User: The target is a DUF1830 domain-containing protein from Pleurocapsales, possibly just one domain of it: MPLNEQVVIDQTVNNMLCYYVNSTSKTQLIQVTDDLKVYWKKIVFPQQRILFEAVPEFKLEIQNNQPENIRVTKTILCQKLKVN

The starting binder is an antibody Fv: VH: QVQLLESGGKLVKPGGSLRLSCAASGFTISSHEMIWIRQAPGKGLEWISYILFYDDEKIYADSLMGRFTISRDNAKNSLYLQMNSLRTEDTAVYYCARTDISPDESGQYFYHTDHWGQGTLVTVSS VL: DIVMTQSPLSLPVTPGEPASISCRSSQSLLDDDGNTYLEWYLQKPGQSPQLLIYLASNRYSGVPDRFSGSGSGTDFTLKISRVEAEDAGVYYCMQAFNVWITFGGGTKVEIK

Structure prediction before any mutation:
Amino acid sequence: MPLNEQVVIDQTVNNMLCYYVNSTSKTQLIQVTDDLKVYWKKIVFPQQRILFEAVPEFKLEIQNNQPENIRVTKTILCQKLKVN
Amino acid sequence: QVQLLESGGKLVKPGGSLRLSCAASGFTISSHEMIWIRQAPGKGLEWISYILFYDDEKIYADSLMGRFTISRDNAKNSLYLQMNSLRTEDTAVYYCARTDISPDESGQYFYHTDHWGQGTLVTVSS
Amino acid sequence: DIVMTQSPLSLPVTPGEPASISCRSSQSLLDDDGNTYLEWYLQKPGQSPQLLIYLASNRYSGVPDRFSGSGSGTDFTLKISRVEAEDAGVYYCMQAFNVWITFGGGTKVEIK
């Protein structure tokens, strides 16, 4: 699983540029998934912005920062993060 | 062409409230991250708040201590700043600004603040 | 917060002469994608700020090539190779590394 790497899927021509901000004061562990596999993970510091490629159906999942008991605390459909 | 026009600045007494407006033209306000920035007379620039284009998530400078609220009305293509419990240190010209995402020379995308309004003056004085 | 420190505070310049403005950040503005999130703005008298330089060294559309930005990590410079009368105003550096945008204190360029 590559860190900070954009995922290119050869069978998908609809990759889109997405934008996310960790709007909280806490470090987040996020991942992008299609419910079948995790494409990448990233640590996003407070107020950090990231740009990434995804297909509309992918989900950005925010996890608690507890490695022994990982829970998804919020899920955002990547379509909502599309840069216009 | 992209334009931003602030309005609503006036003289207000300490403890008062005021709502500033920013009318956008040449683009759809809901498609961009929007910002309020202020400049006290003879001083530098100070960021106040963002509103994100997704989920209308809002981010504020800690110095505001919860006194200001950013919002937008997509039907009017307008951005707002509701200011409560005004203090003399809130005296400033208030600018709205747009953030855009563009490719650089290498084709890599980045974000920047590319358009600012002309500003509206808020004076907080007895 | 990332503190941005500019120098000098005031810079009188004879038309046609070069000018150089320094900006220092309290932490690196380089992200893990290799981008340096430093911008330069000019605020002409009575006007709102206008973008000159983004990503430390890239000129924004329509900005004359006499303006150049440079720097790495925490130390940045804006140079004007030959100052013209319309270049008068206050120059600000700004970090866009995170959404808690901070500006330098400004450098007033005056034409003598």

Where does it sit?

Reply: On a surface made largely of strands. VH covers target Tyr19, Val21 and Leu51 and reaches Leu81 through Asn84, while VL meets target Lys42, Gln47 and Arg49. Numbering is sequential along each chain; binder residues are marked VH or VL, and unmarked ones are the target's. Every structure and effect here is computed, not measured.

User: The first round is VH p.Tyr50Val, replacing a CDR-H2 tyrosine that hydrogen-bonds to Arg49. What is the verdict: tighter, looser or the same?

Reply: Tighter, by prediction, so it becomes the current lead. The valine makes no lasting target contact. The bulky ring may cost more in crowding than its hydrogen bond repays.

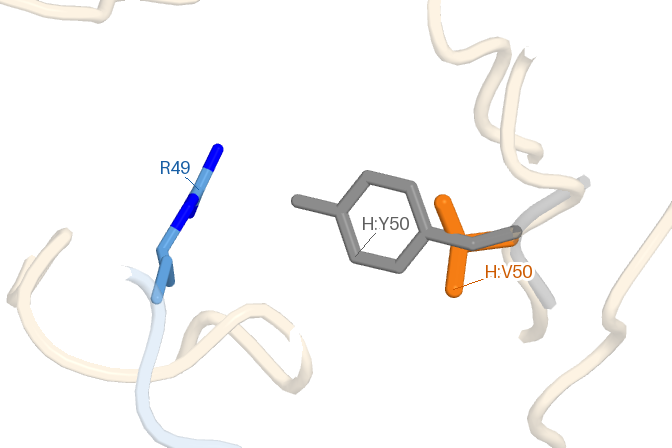
VH p.Tyr50Val near target Arg49, with the old side chain gray, the new one orange and the target blue. Dashes in these pictures mark polar contacts in a single prediction; the text goes by what most predictions agree on, which may be fewer bonds.

User: Next come VH p.Tyr54Phe, VH p.Glu57His and VL p.Asn98Thr. VH Tyr54 lies against Tyr19, Tyr20 and Leu81 and hydrogen-bonds to the Val21 backbone. VH Glu57 bonds to Ser23 and Lys74, and VL Asn98 contacts Gln47 and Arg49. Do these swaps reduce binding?

Reply: Yes, they reduce predicted binding, and the lead stays. The phenylalanine loses Val21 and Tyr20, the histidine merely rests on Ser23, and the threonine keeps only Gln47. Lost polar bonds probably matter, though no single swap can be blamed.

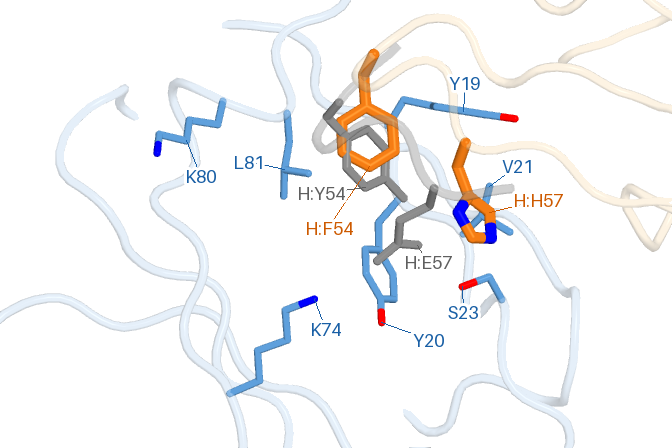
VH p.Tyr54Phe and p.Glu57His with target residues including Tyr19, Val21, Ser23 and Lys74.

User: VH Glu33 hydrogen-bonds to Tyr19 and forms a salt bridge with Arg49, while VH Phe53 touches Tyr19, Leu81 and Lys82. Is VH p.Glu33Asp with VH p.Phe53Tyr favourable?

Reply: Yes, favourable in the model, and both enter the lead. The shorter aspartate keeps Tyr19 but gives up the salt bridge. The tyrosine also keeps Tyr19 and hydrogen-bonds to the Lys82 backbone. Its hydroxyl plausibly suits that exposed backbone, but either swap could supply the gain.

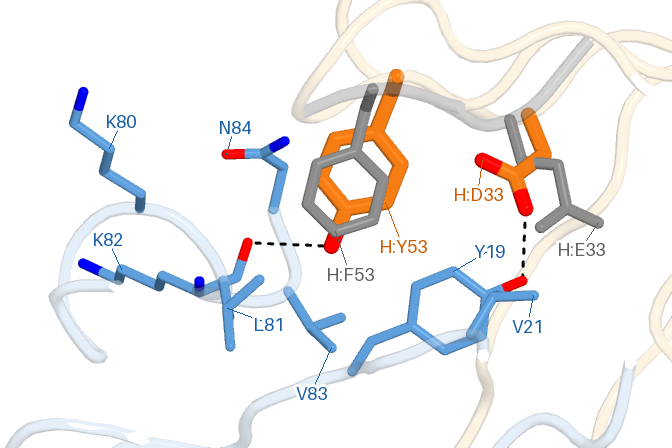
VH p.Phe53Tyr and p.Glu33Asp with target Tyr19, Leu81, Lys82 and neighbours.

User: VL Asp31, in CDR-L1, only grazes Gln48. Which way does binding move with VL p.Asp31His?

Reply: Downward in the prediction, so the swap is dropped. The histidine hydrogen-bonds to Gln48 and the Arg49 backbone, but VL Phe97 loses its contacts with both, and VL Asp33 loses its salt bridge to Lys42. The new bonds seem to displace more useful ones.

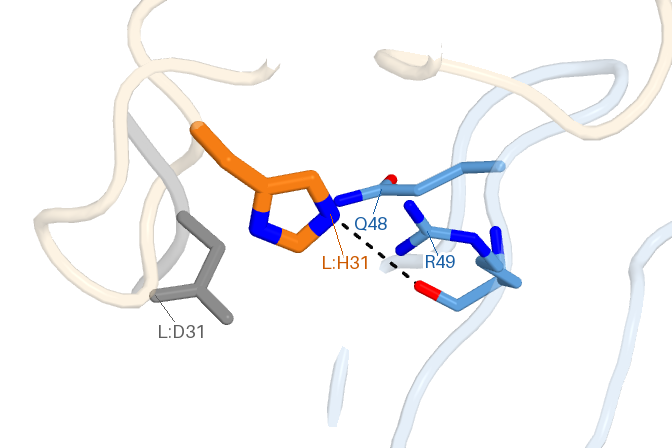
VL p.Asp31His beside target Gln48 and Arg49.

User: VH Tyr111, in CDR-H3, lies across Tyr19, Arg49 and Leu51 and bonds to the Arg49 backbone. VL Asn98 and VL Trp100 both touch Gln47, and the former bonds to the Gln48 backbone. Are VH p.Tyr111Gln, VL p.Asn98Gln and VL p.Trp100Arg likely to be harmful together?

Reply: Yes, predicted harmful, and none is kept. VL Gln98 bonds to the Pro46 backbone and VL Arg100 to Gln47, but VH Gln111 touches only Arg49. Losing the ring's cover over Tyr19 and Leu51 is one plausible cause.

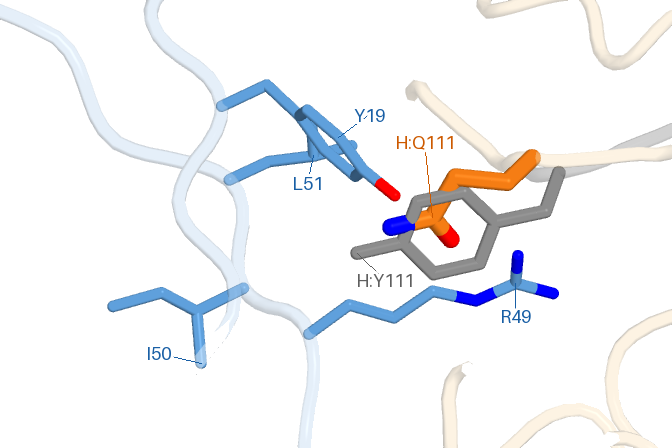
VH p.Tyr111Gln with target Tyr19, Arg49, Ile50 and Leu51.

User: VL Ala96, in CDR-L3, hydrogen-bonds to Arg49 through its backbone. How does VL p.Ala96Ile compare with the current lead?

Reply: It is predicted to bind much more weakly and is discarded. Its own bond survives, but VL Phe97 and VH Tyr111 lose their bonds to the Arg49 backbone. A branched side chain probably pushes these neighbours out of position.

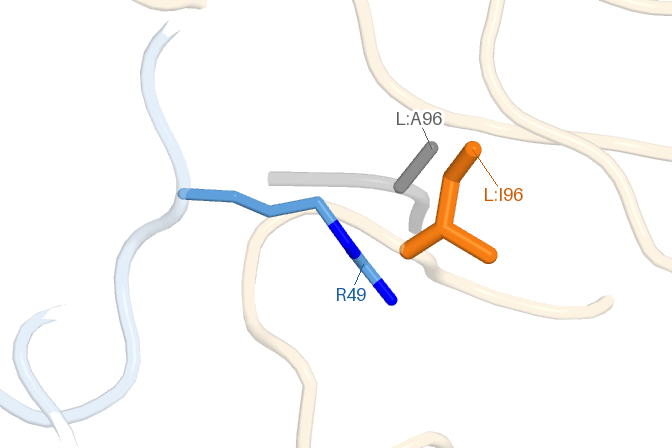
VL p.Ala96Ile beside target Arg49.

User: VH Val50 has no stable target contact. With VH p.Val50Tyr restoring the original residue, is binding tighter, looser or the same?

Reply: Much looser, as modelled, so valine stays. The tyrosine hydrogen-bonds to both Tyr19 and Arg49, yet VL Phe97 loses its backbone pairing with Arg49. This supports the idea that the ring crowds the site.

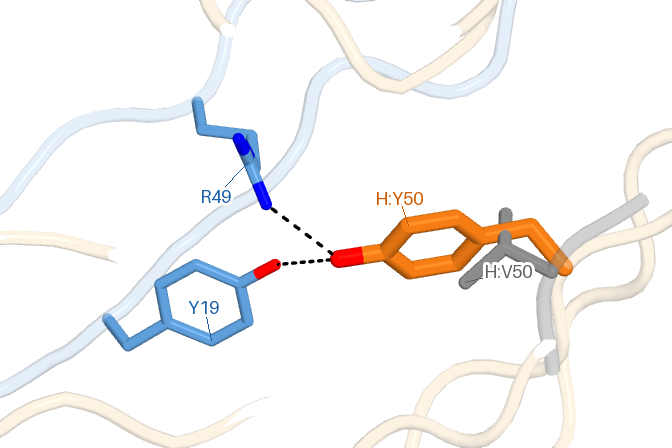
VH p.Val50Tyr with target Tyr19 and Arg49.

User: VH p.Tyr54Met and VH p.Tyr111Leu replace two rings touching Tyr19, one also bonded to Val21 and the other to Arg49. Do they reduce binding?

Reply: Yes, predicted binding falls sharply, and both are rejected. The methionine touches only Leu81. The leucine retains the packing partners but cannot make the hydrogen bond. Hydrophobic bulk alone appears insufficient for this pair.

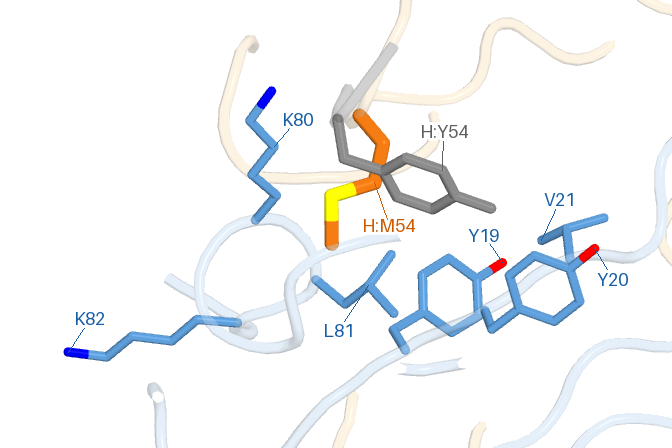
VH p.Tyr54Met with target Tyr19, Tyr20, Val21, Leu81 and neighbours.

User: VL Trp100 rests against Gln47. Is VL p.Trp100Asn a favourable change?

Reply: Yes, it is predicted to be favourable and joins the lead. Asparagine touches the same residue, so the contacts don't explain the gain. A small amide may simply suit a polar neighbour better than a large indole does.

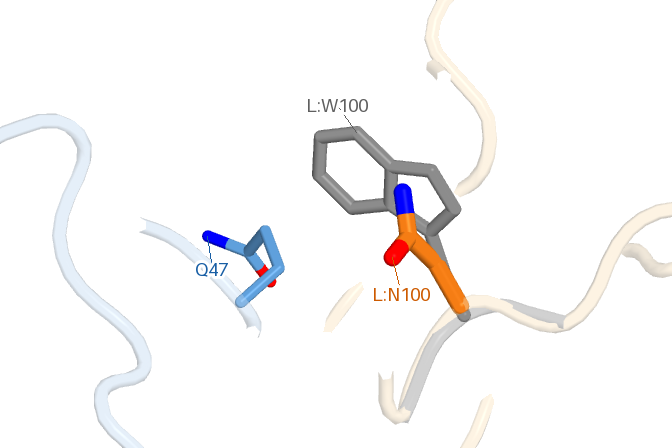
VL p.Trp100Asn beside target Gln47.

User: VH Asp33 hydrogen-bonds to Tyr19, and VH Leu52 sits against Val21. What direction does binding take with VH p.Asp33Asn and VH p.Leu52Tyr?

Reply: Steeply downward in the prediction, leaving the lead unchanged. The variant cannot be placed reliably on the target, so its contacts are unknown. The lost charge or the larger ring could be responsible.

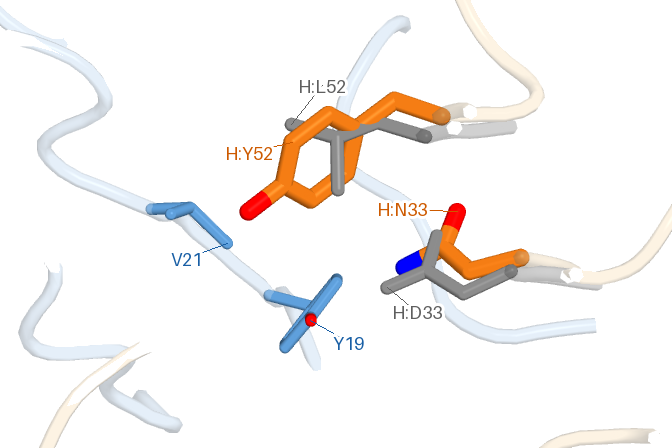
VH p.Leu52Tyr and p.Asp33Asn laid onto the earlier design's pose, with target Tyr19 and Val21.

User: Now take VH p.Val50Tyr, VH p.Glu57Asp and VL p.Asn100Arg. The valine makes no regular contact, the glutamate touches Ser23 and the asparagine touches Gln47. Is the set likely to be harmful?

Reply: Yes, very harmful by prediction, so it is set aside. The tyrosine bonds to Tyr19 and Arg49, the aspartate bonds to Ser23, and the arginine still touches Gln47. VL Asn98 loses its bond to Gln48. The tyrosine is the leading suspect, given its effect alone.

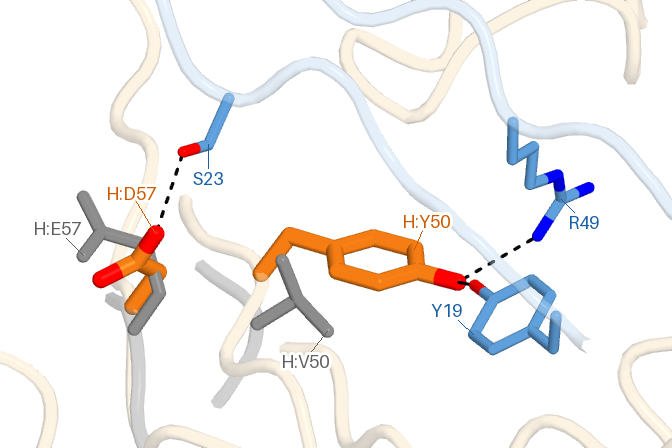
VH p.Glu57Asp and p.Val50Tyr with target Tyr19, Ser23 and Arg49.

User: VH Ser31 contacts Asn84, and VL Ala96 bonds to Arg49. VL Phe97 nestles against Phe45 and Gln48 and pairs backbones with Arg49. How do VH p.Ser31Asp, VL p.Ala96Ile and VL p.Phe97Thr compare with the lead?

Reply: The variant is expected to bind far more weakly and is not kept. The aspartate holds on to Asn84, but both new VL residues only skim Arg49, and VL Asn98 loses its bond to Gln48. CDR-L3 seems to lose much of its grip on that strand.

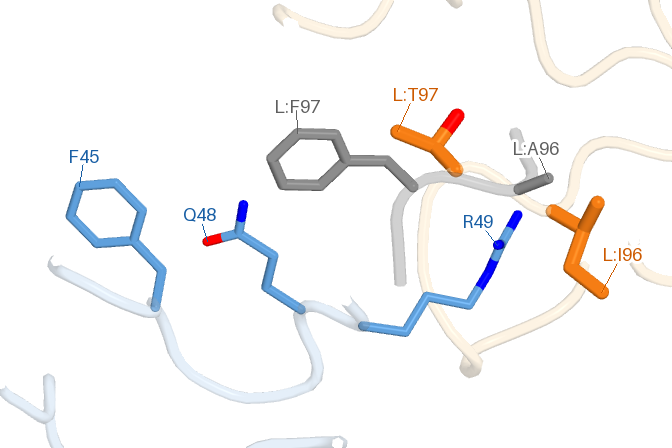
VL p.Phe97Thr and p.Ala96Ile with target Phe45, Gln48 and Arg49.

User: VH p.Tyr54Ala and VH p.Tyr111Gln change the tyrosines that span Tyr19, Leu81 and Leu51 and bond to the target's backbone. Tighter, looser or the same?

Reply: Far looser in the model, and the lead stands. No trustworthy bound arrangement emerges. Removing both rings probably strips too much packing from around Tyr19.

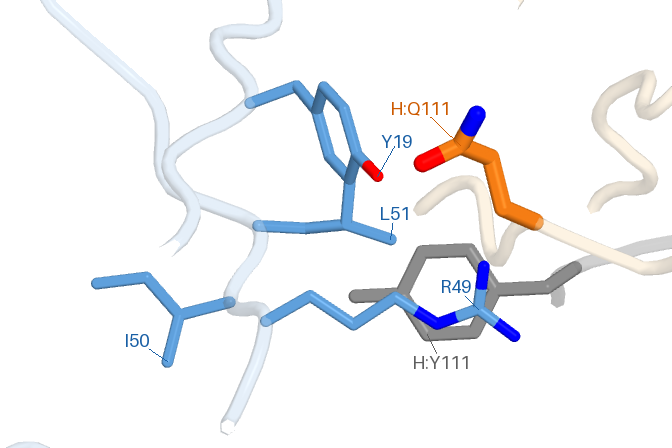
VH p.Tyr111Gln laid onto the earlier design's pose, with target Tyr19, Arg49, Ile50 and Leu51.

User: VH Asp104, in CDR-H3, makes no persistent target contact. Does VH p.Asp104Gly reduce binding?

Reply: No, predicted binding holds at about the same level, and the lead keeps its aspartate. Glycine also stays clear of the target, so this side chain appears to matter little.

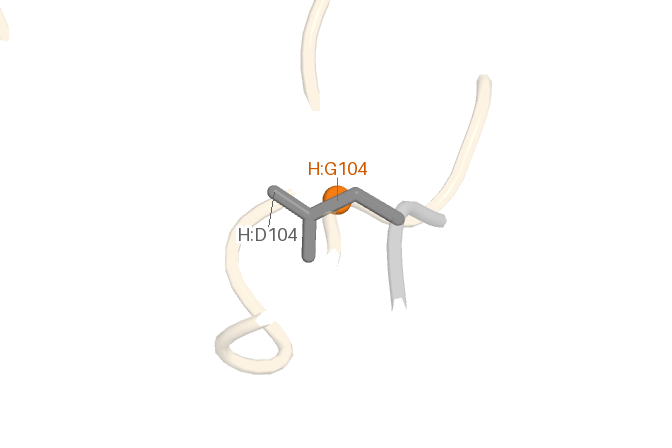
VH p.Asp104Gly, with no target residue close enough to draw.

User: VH Ile101, in the same loop, fits against Tyr19, Leu51 and Val83. Is VH p.Ile101Phe favourable?

Reply: No, it is predicted to be strongly unfavourable, so isoleucine stays. Phenylalanine reaches the same residues, but VH Tyr111 comes off Tyr19, and hydrogen bonds to Asn84 and Gln48 disappear. The ring is probably too large for this hydrophobic patch.

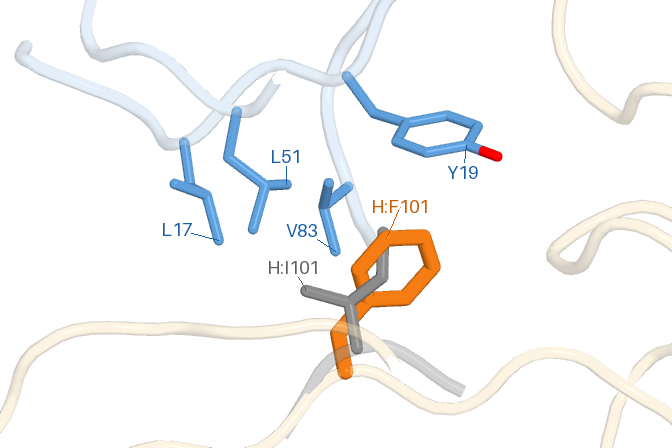
VH p.Ile101Phe with target Leu17, Tyr19, Leu51 and Val83.

User: VH Tyr54 and VH Tyr111 still share Tyr19 and bond to Val21 and Arg49, respectively. Which way does binding go with VH p.Tyr54Leu and VH p.Tyr111Trp?

Reply: Sharply downward, as computed, and neither is retained. The leucine keeps Tyr19 and Leu81 but loses Tyr20, while the tryptophan extends its packing to Ile50. Both bonds to the target's backbone vanish, and the extra surface apparently cannot compensate.

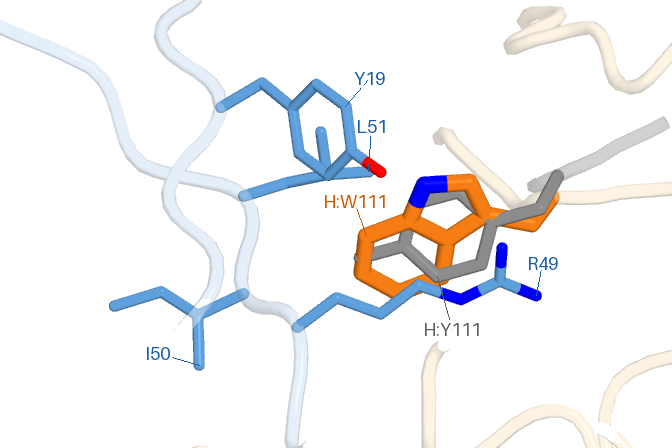
VH p.Tyr111Trp with target Tyr19, Arg49, Ile50 and Leu51.

User: VH p.Tyr54Ile alters that same contact with Tyr19, Tyr20, Val21 and Leu81, and VH p.Ser106Met changes a residue with no settled contact. Is the pair likely to be harmful?

Reply: Yes, the predicted harm is large, so the lead is unchanged. The isoleucine loses Tyr20 and the Val21 bond, while the methionine stays off the target. That points to the loss of VH Tyr54, although an indirect effect through CDR-H3 remains possible.

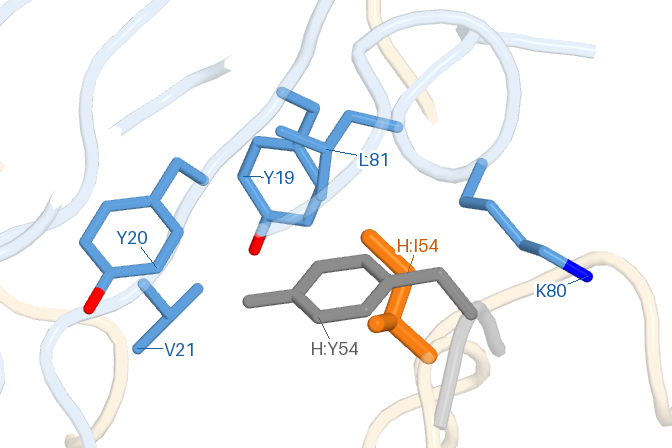
VH p.Tyr54Ile with target Tyr19, Tyr20, Val21, Lys80 and Leu81.

User: VH Leu52 touches Val21, while VH Pro103 and VH Gly107 have no enduring contacts. How do VH p.Leu52Ile, VH p.Pro103Lys and VH p.Gly107Arg compare with the lead?

Reply: The variant is predicted to bind more tightly and becomes the lead. Isoleucine still touches Val21, neither basic residue settles on the target, and VH Tyr111 loses its bond to Arg49. The contacts don't account for the gain. A better fit at Val21 or a change in loop shape or charge could contribute.

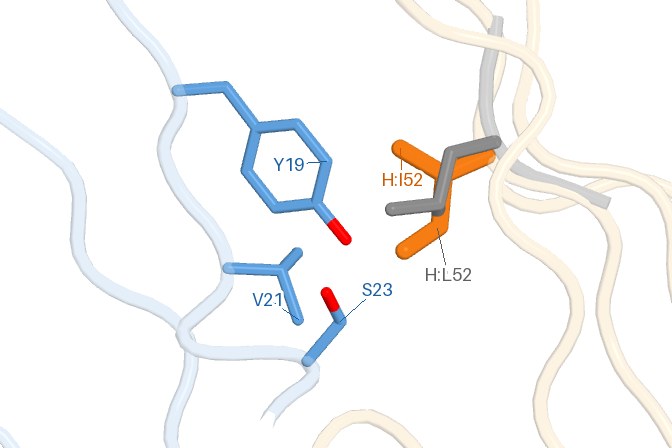
VH p.Leu52Ile with target Tyr19, Val21 and Ser23.

User: Which design is best overall?

Reply: That last one, with a confidently modelled interface and far better predicted binding than the start. It carries VH p.Glu33Asp, p.Tyr50Val, p.Leu52Ile, p.Phe53Tyr, p.Pro103Lys and p.Gly107Arg, plus VL p.Trp100Asn.

Its sequence is: VH: QVQLLESGGKLVKPGGSLRLSCAASGFTISSHDMIWIRQAPGKGLEWISVIIYYDDEKIYADSLMGRFTISRDNAKNSLYLQMNSLRTEDTAVYYCARTDISKDESRQYFYHTDHWGQGTLVTVSS VL: DIVMTQSPLSLPVTPGEPASISCRSSQSLLDDDGNTYLEWYLQKPGQSPQLLIYLASNRYSGVPDRFSGSGSGTDFTLKISRVEAEDAGVYYCMQAFNVNITFGGGTKVEIK

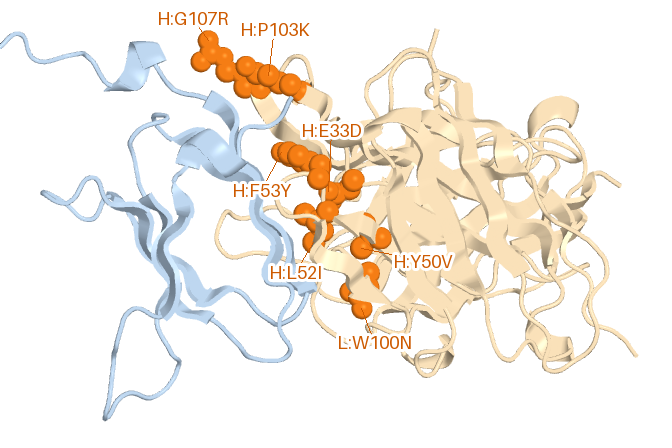
The whole final complex, with the target pale blue, the binder pale orange and side chains that differ from the start as orange spheres.

User: What does this target want from a binder?

Reply: The predictions favour surrounding Tyr19 with well-fitted side chains: a hydrogen-bonding aspartate at VH 33, isoleucine at VH 101, and tyrosines at VH 53, 54 and 111. The tyrosines at VH 53 and 54 also bond to the target's backbone, while VH Tyr111 covers Arg49 and Leu51, and its own hydrogen bond seems dispensable. Every variant replacing VH Tyr54 or VH Tyr111 is predicted to be weaker, though each carries other swaps too. An aliphatic residue at VH 52 suits Val21.

In VL, they favour keeping CDR-L3 aligned along Gln47 to Arg49, with a small alanine at 96, phenylalanine at 97, the backbone bond from VL Val99, and asparagine over tryptophan at 100. VL Asp32 and VL Asp33 complement Lys42.

They argue against extra bulk at VH 50, VH 101 and VL 96, and against new hydrogen bonds, like those of VL His31, that come at the expense of the backbone pairing with Arg49.